User: One lysine stands out on a loop of this target, a GAE domain-containing protein from Dothideomycetidae. How does an antibody Fv engage it?

Target: MADAQSNGNGPPATAPAQAPAGAAGGGDDEWEFSSSLPDQPTELTVTNSRIKTVFSVHRENDEIVISSRISNNTAQAISDLTFQLAVTKGLSLHLQPQSSRSLAPSQSNGITQTIRLQGVERGKGNGVKLRWRAGYSIAGVGMNEQGEIVGLGVL

Starting Fv: VH: QVQLVQSGAEVKKPGASVKVSCKASGYISEHNDFHWVRQAPGQRLEWMGWIYTKNGKTRYSQKFQDRVTITRDTSTTTAYMELSSLRSEDTAVYYCALGTEFNPNDPFGIWGQGTMVTVSS VL: DIVMTQSPDSLAVSLGERATINCKSSQSLLRKNNGINALAWYQQKPGQPPNLLIYWADIRASGVPDRFSGSGSGTDFTLTISSLQAEDVAVYYCHQSRSYPQTFGGGTKVEIK

In silico complex, binder last:
Amino acid sequence: MADAQSNGNGPPATAPAQAPAGAAGGGDDEWEFSSSLPDQPTELTVTNSRIKTVFSVHRENDEIVISSRISNNTAQAISDLTFQLAVTKGLSLHLQPQSSRSLAPSQSNGITQTIRLQGVERGKGNGVKLRWRAGYSIAGVGMNEQGEIVGLGVL
Amino acid sequence: QVQLVQSGAEVKKPGASVKVSCKASGYISEHNDFHWVRQAPGQRLEWMGWIYTKNGKTRYSQKFQDRVTITRDTSTTTAYMELSSLRSEDTAVYYCALGTEFNPNDPFGIWGQGTMVTVSS
Amino acid sequence: DIVMTQSPDSLAVSLGERATINCKSSQSLLRKNNGINALAWYQQKPGQPPNLLIYWADIRASGVPDRFSGSGSGTDFTLTISSLQAEDVAVYYCHQSRSYPQTFGGGTKVEIK
């Protein structure tokens, strides 16, 4: 079972990447002008389109724990939502089950999910690269969004 | 854009060896793998193995493990596949392909143009 | 080894009609740790290398027309061409990267009827 172990045989990504700035006050605009710290990523806005996905990131012992929350920015119901995530080789990722697969119109934080990441040395969170995809349906029409996250912050 | 450029076609006799090169032009991540995949005429694609750019670790299909050697040269960003003890059934187009830097590491989005290797008496 | 079985071996479809290609794996391709099915689809035209169409079972690669879609999970996967075009005449292969050795399906040749 060659691939049962996650096939990351290399060390973690070595290139640092800047995390998004810290959150500003007020509403859902958590990534607007932060007054405090440039590399203190307690929250990351992963996407803000038809859906809004936000990661809250912290370290627990030897793991980085990501709490994901997904909101529906549209006035239409979203169904069959599946969130997928891949990480730089050499790291281990565990994606716990989504809390739901649907979002009511304009629902905030209706889908939550815990993601655990192992293999990142303390202080090296900005070397992590993630690739994500969200597939879902609106009124029977399939939609896809995808992107990358470069850096989780100094952790 | 990254391109994979392979060495030219080869004609070999049974019992000989062949070494095919695959040079990446443009940037690749140290976390990419070079994969080798062959295709005999009219047959399906057959994965032979990979090499990890960063540390040179290899994985081989058991079918080829006794005869294949995959190497790389980091200074030129080039991978090599050498197949020894050639037989007529080794006649195929040999492709290199670039694995992604992610875990899991599919798909193969970038392929070399292929190198025809003909083994005949 | 995970055996990849494609059906049909060949398929003749009229222009503008739907083409459906099936791929079945002998073991599950789902990576439970991240929810990804390690299944890709490639198109190959004569004299050319394979061209990536679909990855993670259902994500279109960049530049691939919307008429191509993938579906399925676990052991049963489908590639659909919703409205066949002349340029879609090719052999299509599924590919698993869940376990070593990585393996490909036997191919499905798609032709214009």

Model: That is target Lys89, surrounded by VH residues including Asp33, which forms a salt bridge with it. VH Phe102 lies across the neighbouring strands, while VL loops reach target Gln84, Arg131 and Arg133. Numbering is sequential along each chain. All structures and binding effects here are computed, not measured, and reflect a model's assessment of the interface.

User: Is binding worse or better with VL Gly35 to Asn, in CDR-L1?

Model: Far better, as predicted, so this variant becomes the incumbent, the best design so far. Glycine offers only a backbone hydrogen bond to target Gln84. Asparagine keeps it, bonds to the Phe83 backbone and rests against Thr82, Gln84 and Leu95. The pose shifts, and VL Asn34 pairs backbones with target Leu85. The small amide probably helps fasten the loop along the strand.

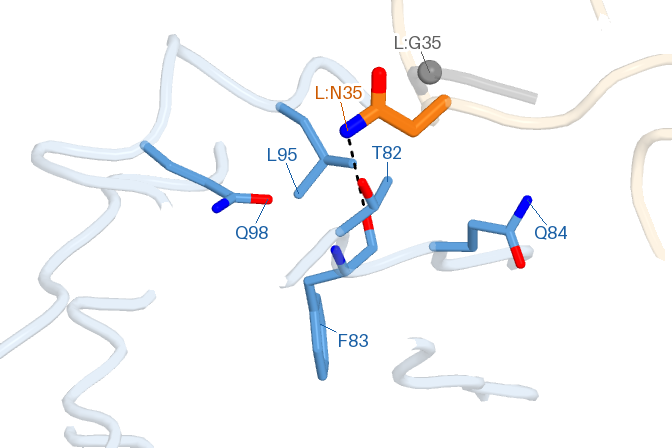
VL Gly35 to Asn near target Phe83, Gln84 and Leu95, with old side chains gray, new ones orange and target residues blue. Throughout, dashed lines are the polar contacts of just the one model drawn; the text goes by what most predictions agree on, which may be fewer bonds.

User: How does VH Phe102 to Tyr, in CDR-H3, change binding?

Model: It leaves predicted binding about as is, and the incumbent stays. Both rings cover target Ala86, Val87, Lys129, Leu130 and Arg131. The hydroxyl adds a hydrogen bond to target Glu148, but the shared aromatic surface seems to be what counts.

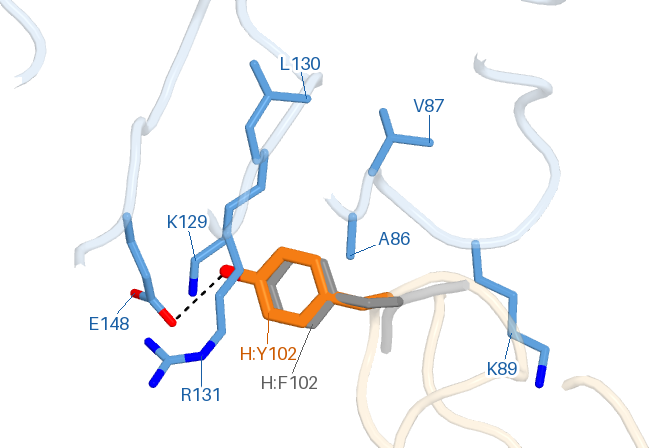
VH Phe102 to Tyr among target Ala86, Lys129, Arg131 and Glu148.

User: Could VH Glu101 to Tyr, together with VL Asn37 to Tyr, weaken the interaction?

Model: Yes, the predicted weakening is large, and both are dropped. VH Tyr101 keeps the backbone pairing with target Lys89 but trades a salt bridge to Lys129 for a neutral hydrogen bond. VL Tyr37 grazes target Gln84, where asparagine has no steady contact. The lost charge is a plausible cause, though the swaps cannot be separated.

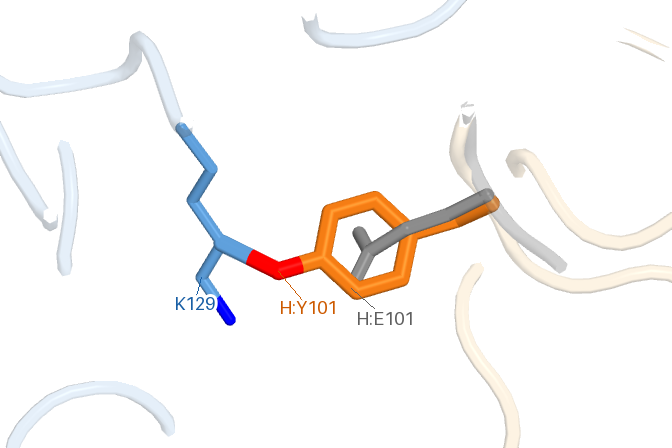
VH Glu101 to Tyr beside target Lys129, with the old binder laid onto the new pose.

User: What does VL Asn34 to Val do to affinity?

Model: It lowers predicted affinity, so asparagine stays. Valine touches target Leu93, but the backbone pairing with Leu85 disappears. A side chain that branches so near the backbone may disfavor the loop shape this pairing needs.

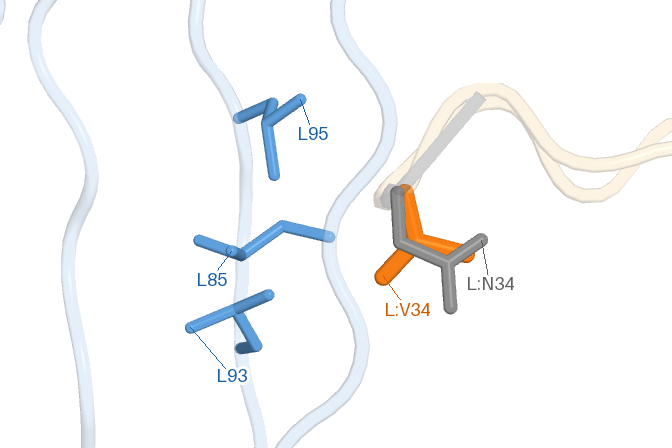
VL Asn34 to Val near target Leu85, Leu93 and Leu95.

User: Is it true that VH Tyr52 to Arg, in CDR-H2, would leave binding unaffected?

Model: Essentially yes, by prediction, and the incumbent holds. Tyrosine lies against target Lys89 and bonds to its backbone. Arginine still lies there, but loses the bond and brings like charges together. A new salt bridge from VH Asp106 to that lysine may compensate.

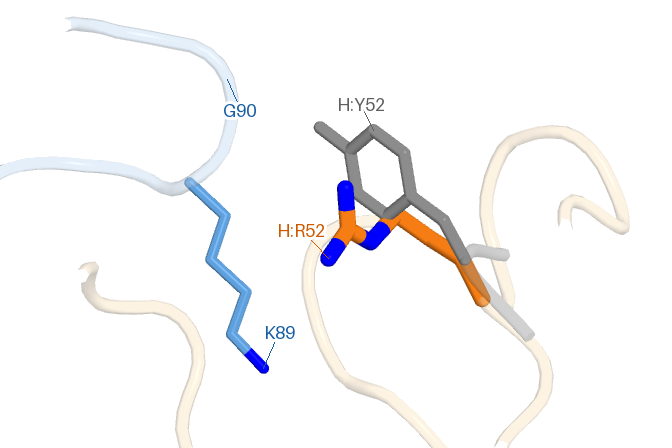
VH Tyr52 to Arg beside target Lys89 and Gly90.

User: Would VH Pro104 to Leu bind any differently from the incumbent?

Model: No, the prediction is much the same, and proline stays. Neither residue contacts the target steadily in this comparison, so the larger hydrophobic side chain apparently finds nothing useful to cover.

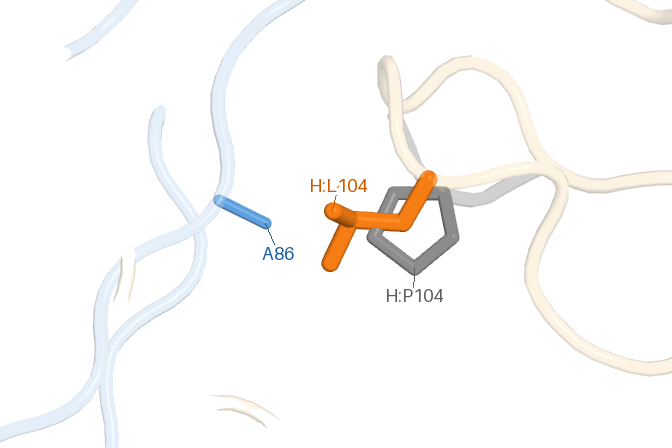
VH Pro104 to Leu near target Ala86, with the old binder laid onto the new pose.

User: Is binding worse or better with VH Thr100 to Ser plus VH Asn105 to Asp?

Model: Better in the model, and both enter the incumbent. Thr100 only brushes target Arg131, whereas Ser100 uses its backbone to hydrogen-bond with target Asn9 and Lys89. Asp105 turns a neutral contact with Lys89 into a salt bridge. As the pose shifts, VL Asn33 also gains a bond to target His94. An acid suits the lysine, but neither swap can take the credit alone.

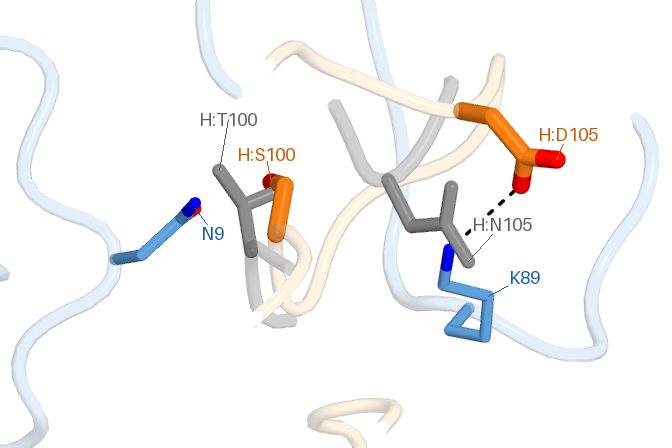
VH Thr100 to Ser and Asn105 to Asp near target Asn9 and Lys89, with the old binder laid onto the new pose.

User: How do VH His31 to Glu and VH Glu101 to Leu together change binding?

Model: They erode predicted binding sharply, and neither is kept. In CDR-H1, His31 rests on target Thr88, which glutamate hardly reaches. Leu101 preserves the backbone pairing with target Lys89 but cannot form the salt bridge to Lys129. Losing that bridge again accompanies a large drop, though again with another swap present.

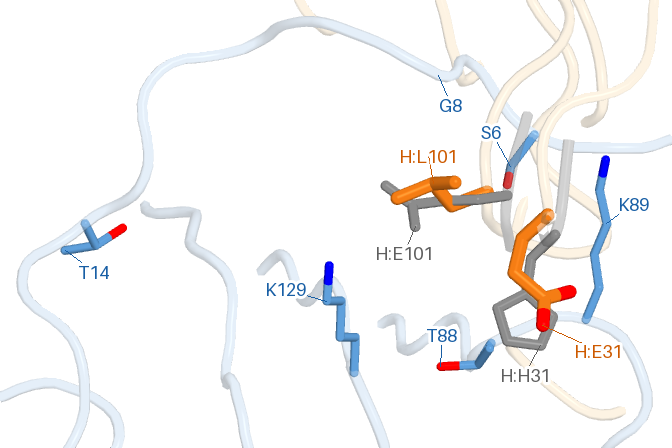
VH Glu101 to Leu and His31 to Glu near target Thr88, Lys89 and Lys129.

User: Could VH Tyr27 to Arg weaken the interaction?

Model: Unlikely; it is predicted to stay similar, and the incumbent remains. Neither side chain has a steady target contact from this part of CDR-H1, which probably explains the tolerance.

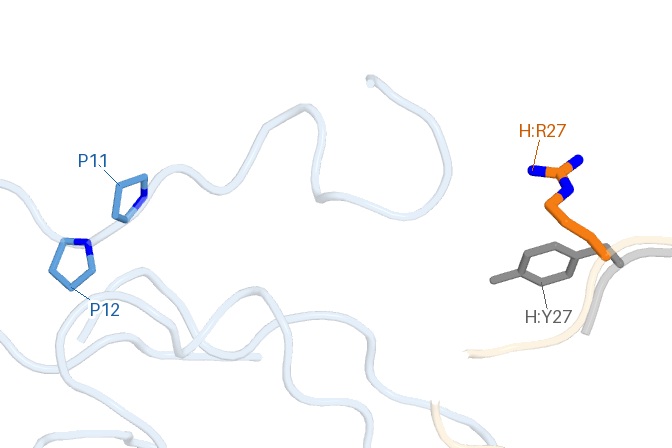
VH Tyr27 to Arg with target Pro11 and Pro12.

User: What does VL Asn33 to Tyr do to affinity?

Model: Predicted affinity falls, so the swap is dropped. Both residues pair backbones with target Leu95, but only asparagine nestles against His94 and hydrogen-bonds to it. The bulky ring seems a poorer fit there than the compact amide.

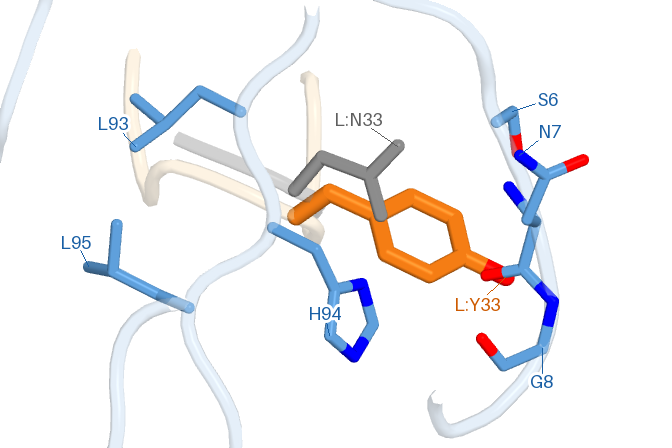
VL Asn33 to Tyr near target Leu93, His94 and Leu95.

User: Is it true that VL Ile36 to Leu would leave binding unaffected?

Model: No, predicted binding drops steeply, and isoleucine stays. Both isomers touch target Gln84 and Ala86, so their own contacts don't explain it. The pose shifts, with VL Trp56 leaving target Gln84 and VL Asn33 losing its bond to target His94. Isoleucine's shape may help position its neighbours.

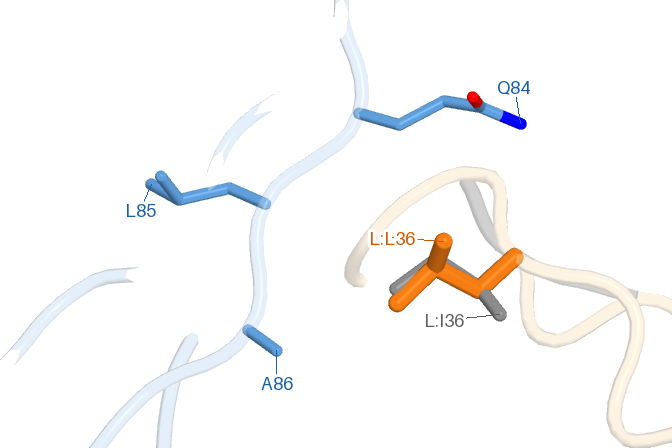
VL Ile36 to Leu against target Gln84, Leu85 and Ala86.

User: Would VL Asn34 to His bind any differently from the incumbent?

Model: Yes, more strongly by prediction, making it the new incumbent. Histidine keeps asparagine's hydrogen bonds to the backbone of target Leu85 and adds contact with Leu93. Valine also reaches Leu93 but gives up Leu85, so the gain probably comes from holding both.

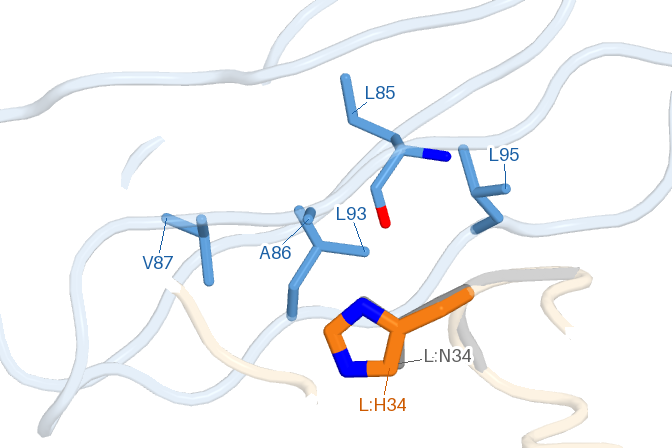
VL Asn34 to His near target Leu85, Leu93 and Leu95.

User: Is binding worse or better with VL Ile36 to Met?

Model: Worse, according to the model, so it is not kept. Isoleucine sits against target Gln84, while the flexible methionine only skims it, and VL Trp56 loses contact with target Arg133. As with leucine, the tryptophan is disturbed, suggesting that isoleucine's branching near the backbone matters more than hydrophobicity alone.

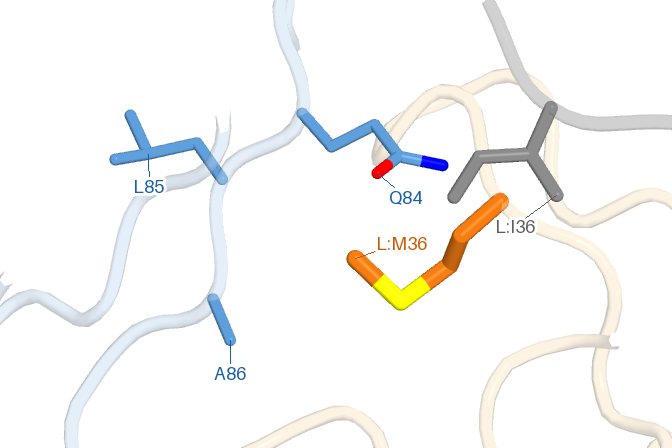
VL Ile36 to Met beside target Gln84, Leu85 and Ala86.

User: How do VH Tyr27 to Val and VH Ile28 to Arg together change binding?

Model: Predicted binding stays about as is, and the incumbent stands. Neither position makes steady target contact before or after, so the changes in size and charge seem to fall outside the interface.

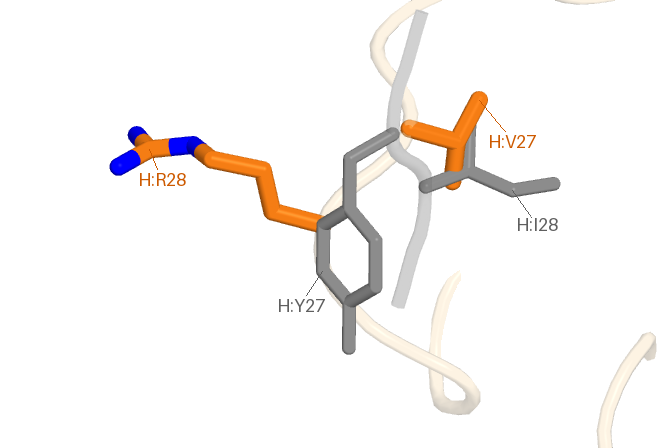
VH Tyr27 to Val and Ile28 to Arg, with the old binder laid onto the new pose and no target residue close enough to draw.

User: Could VL His34 to Asn with VL Asn35 to Gly weaken the interaction?

Model: Yes, severely in the prediction, and both reversions are dropped. Asn34 now makes only glancing contacts, without the bonds to target Leu85. Gly35 retains its backbone bond to target Gln84 but loses the one to Phe83. Since Asn34 does pair with Leu85 when Asn35 is present, position 35 probably anchors its neighbour.

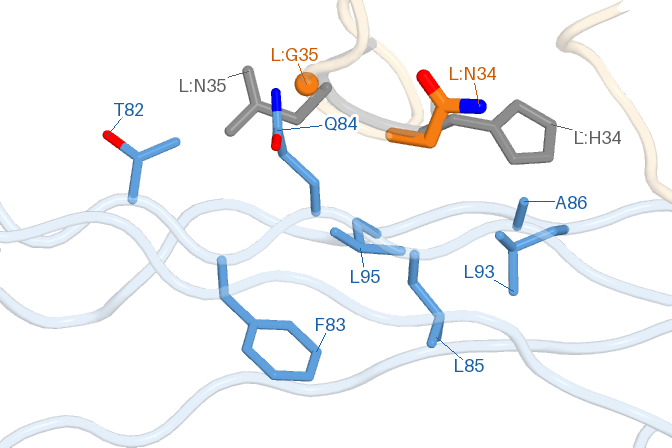
VL His34 to Asn and Asn35 to Gly near target Phe83, Gln84, Leu85 and Leu93.

User: What does VH Pro107 to Gln do to affinity?

Model: Nothing meaningful; predicted affinity holds steady, and proline stays. Proline has no steady contact, and glutamine merely grazes target Arg131. VH Asp105 loses its salt bridge to target Lys89, hinting that this bridge is not essential.

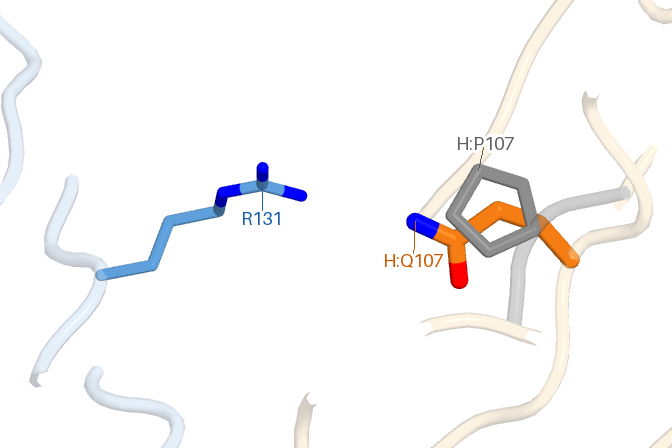
VH Pro107 to Gln near target Arg131.

User: Is it true that VH Phe102 to Asp with VL His34 to Asn would leave binding unaffected?

Model: No, predicted binding plunges, and neither is kept. The variant has no reliable pose, so its contacts cannot be read. In the incumbent, Phe102 covers a broad patch around target Ala86 and Leu130, while His34 holds Leu85 and Leu93. Asn34 alone simply restores the previous incumbent, a smaller step down, so replacing the ring with a short acid is probably the main cause.

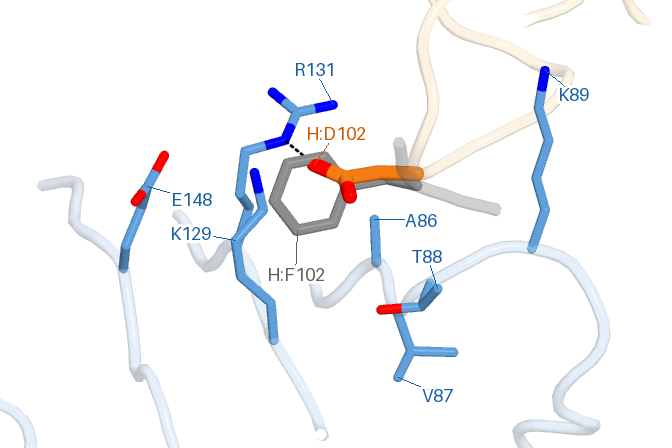
VH Phe102 to Asp near target Ala86, Val87, Lys129 and Arg131.

User: Which design comes out best, and what does this target want?

Model: The best carries VH Thr100 to Ser and Asn105 to Asp, with VL Asn34 to His and Gly35 to Asn. It is predicted to bind far better than the start, with a confidently modelled interface.

Final Fv: VH: QVQLVQSGAEVKKPGASVKVSCKASGYISEHNDFHWVRQAPGQRLEWMGWIYTKNGKTRYSQKFQDRVTITRDTSTTTAYMELSSLRSEDTAVYYCALGSEFNPDDPFGIWGQGTMVTVSS VL: DIVMTQSPDSLAVSLGERATINCKSSQSLLRKNHNINALAWYQQKPGQPPNLLIYWADIRASGVPDRFSGSGSGTDFTLTISSLQAEDVAVYYCHQSRSYPQTFGGGTKVEIK

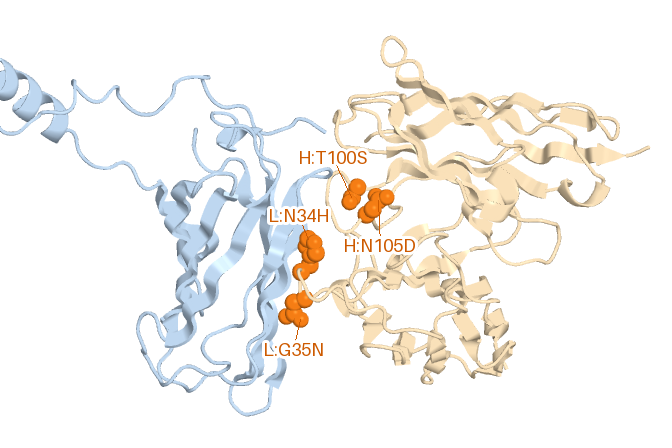
The final complex, with the target pale blue, the binder pale orange and side chains that differ from the start as orange spheres.

The predictions favor a CDR-L1 fitted closely to the target's backbone: VL Asn35 at target Phe83 and Gln84, VL His34 at Leu85 and Leu93, and a compact VL Asn33 at His94 and Leu95. VL position 36 prefers isoleucine specifically.

They also favor an aromatic ring at VH 102 and acids facing the target's lysines: VH Glu101 for Lys129, and VH Asp33 and Asp105 for Lys89. Support for Glu101 and for Asp105, which comes with Ser100, rests on paired swaps. VL Trp56 and Asp58 meet target Arg133 but go untested.

VH positions 27, 28, 52, 104 and 107 tolerate the swaps tried, without gain. The predictions argue against tyrosine at VL 33, valine at VL 34, glycine at VL 35, leucine or methionine at VL 36 and, less certainly, removing the charge at VH 101 or the ring at VH 102.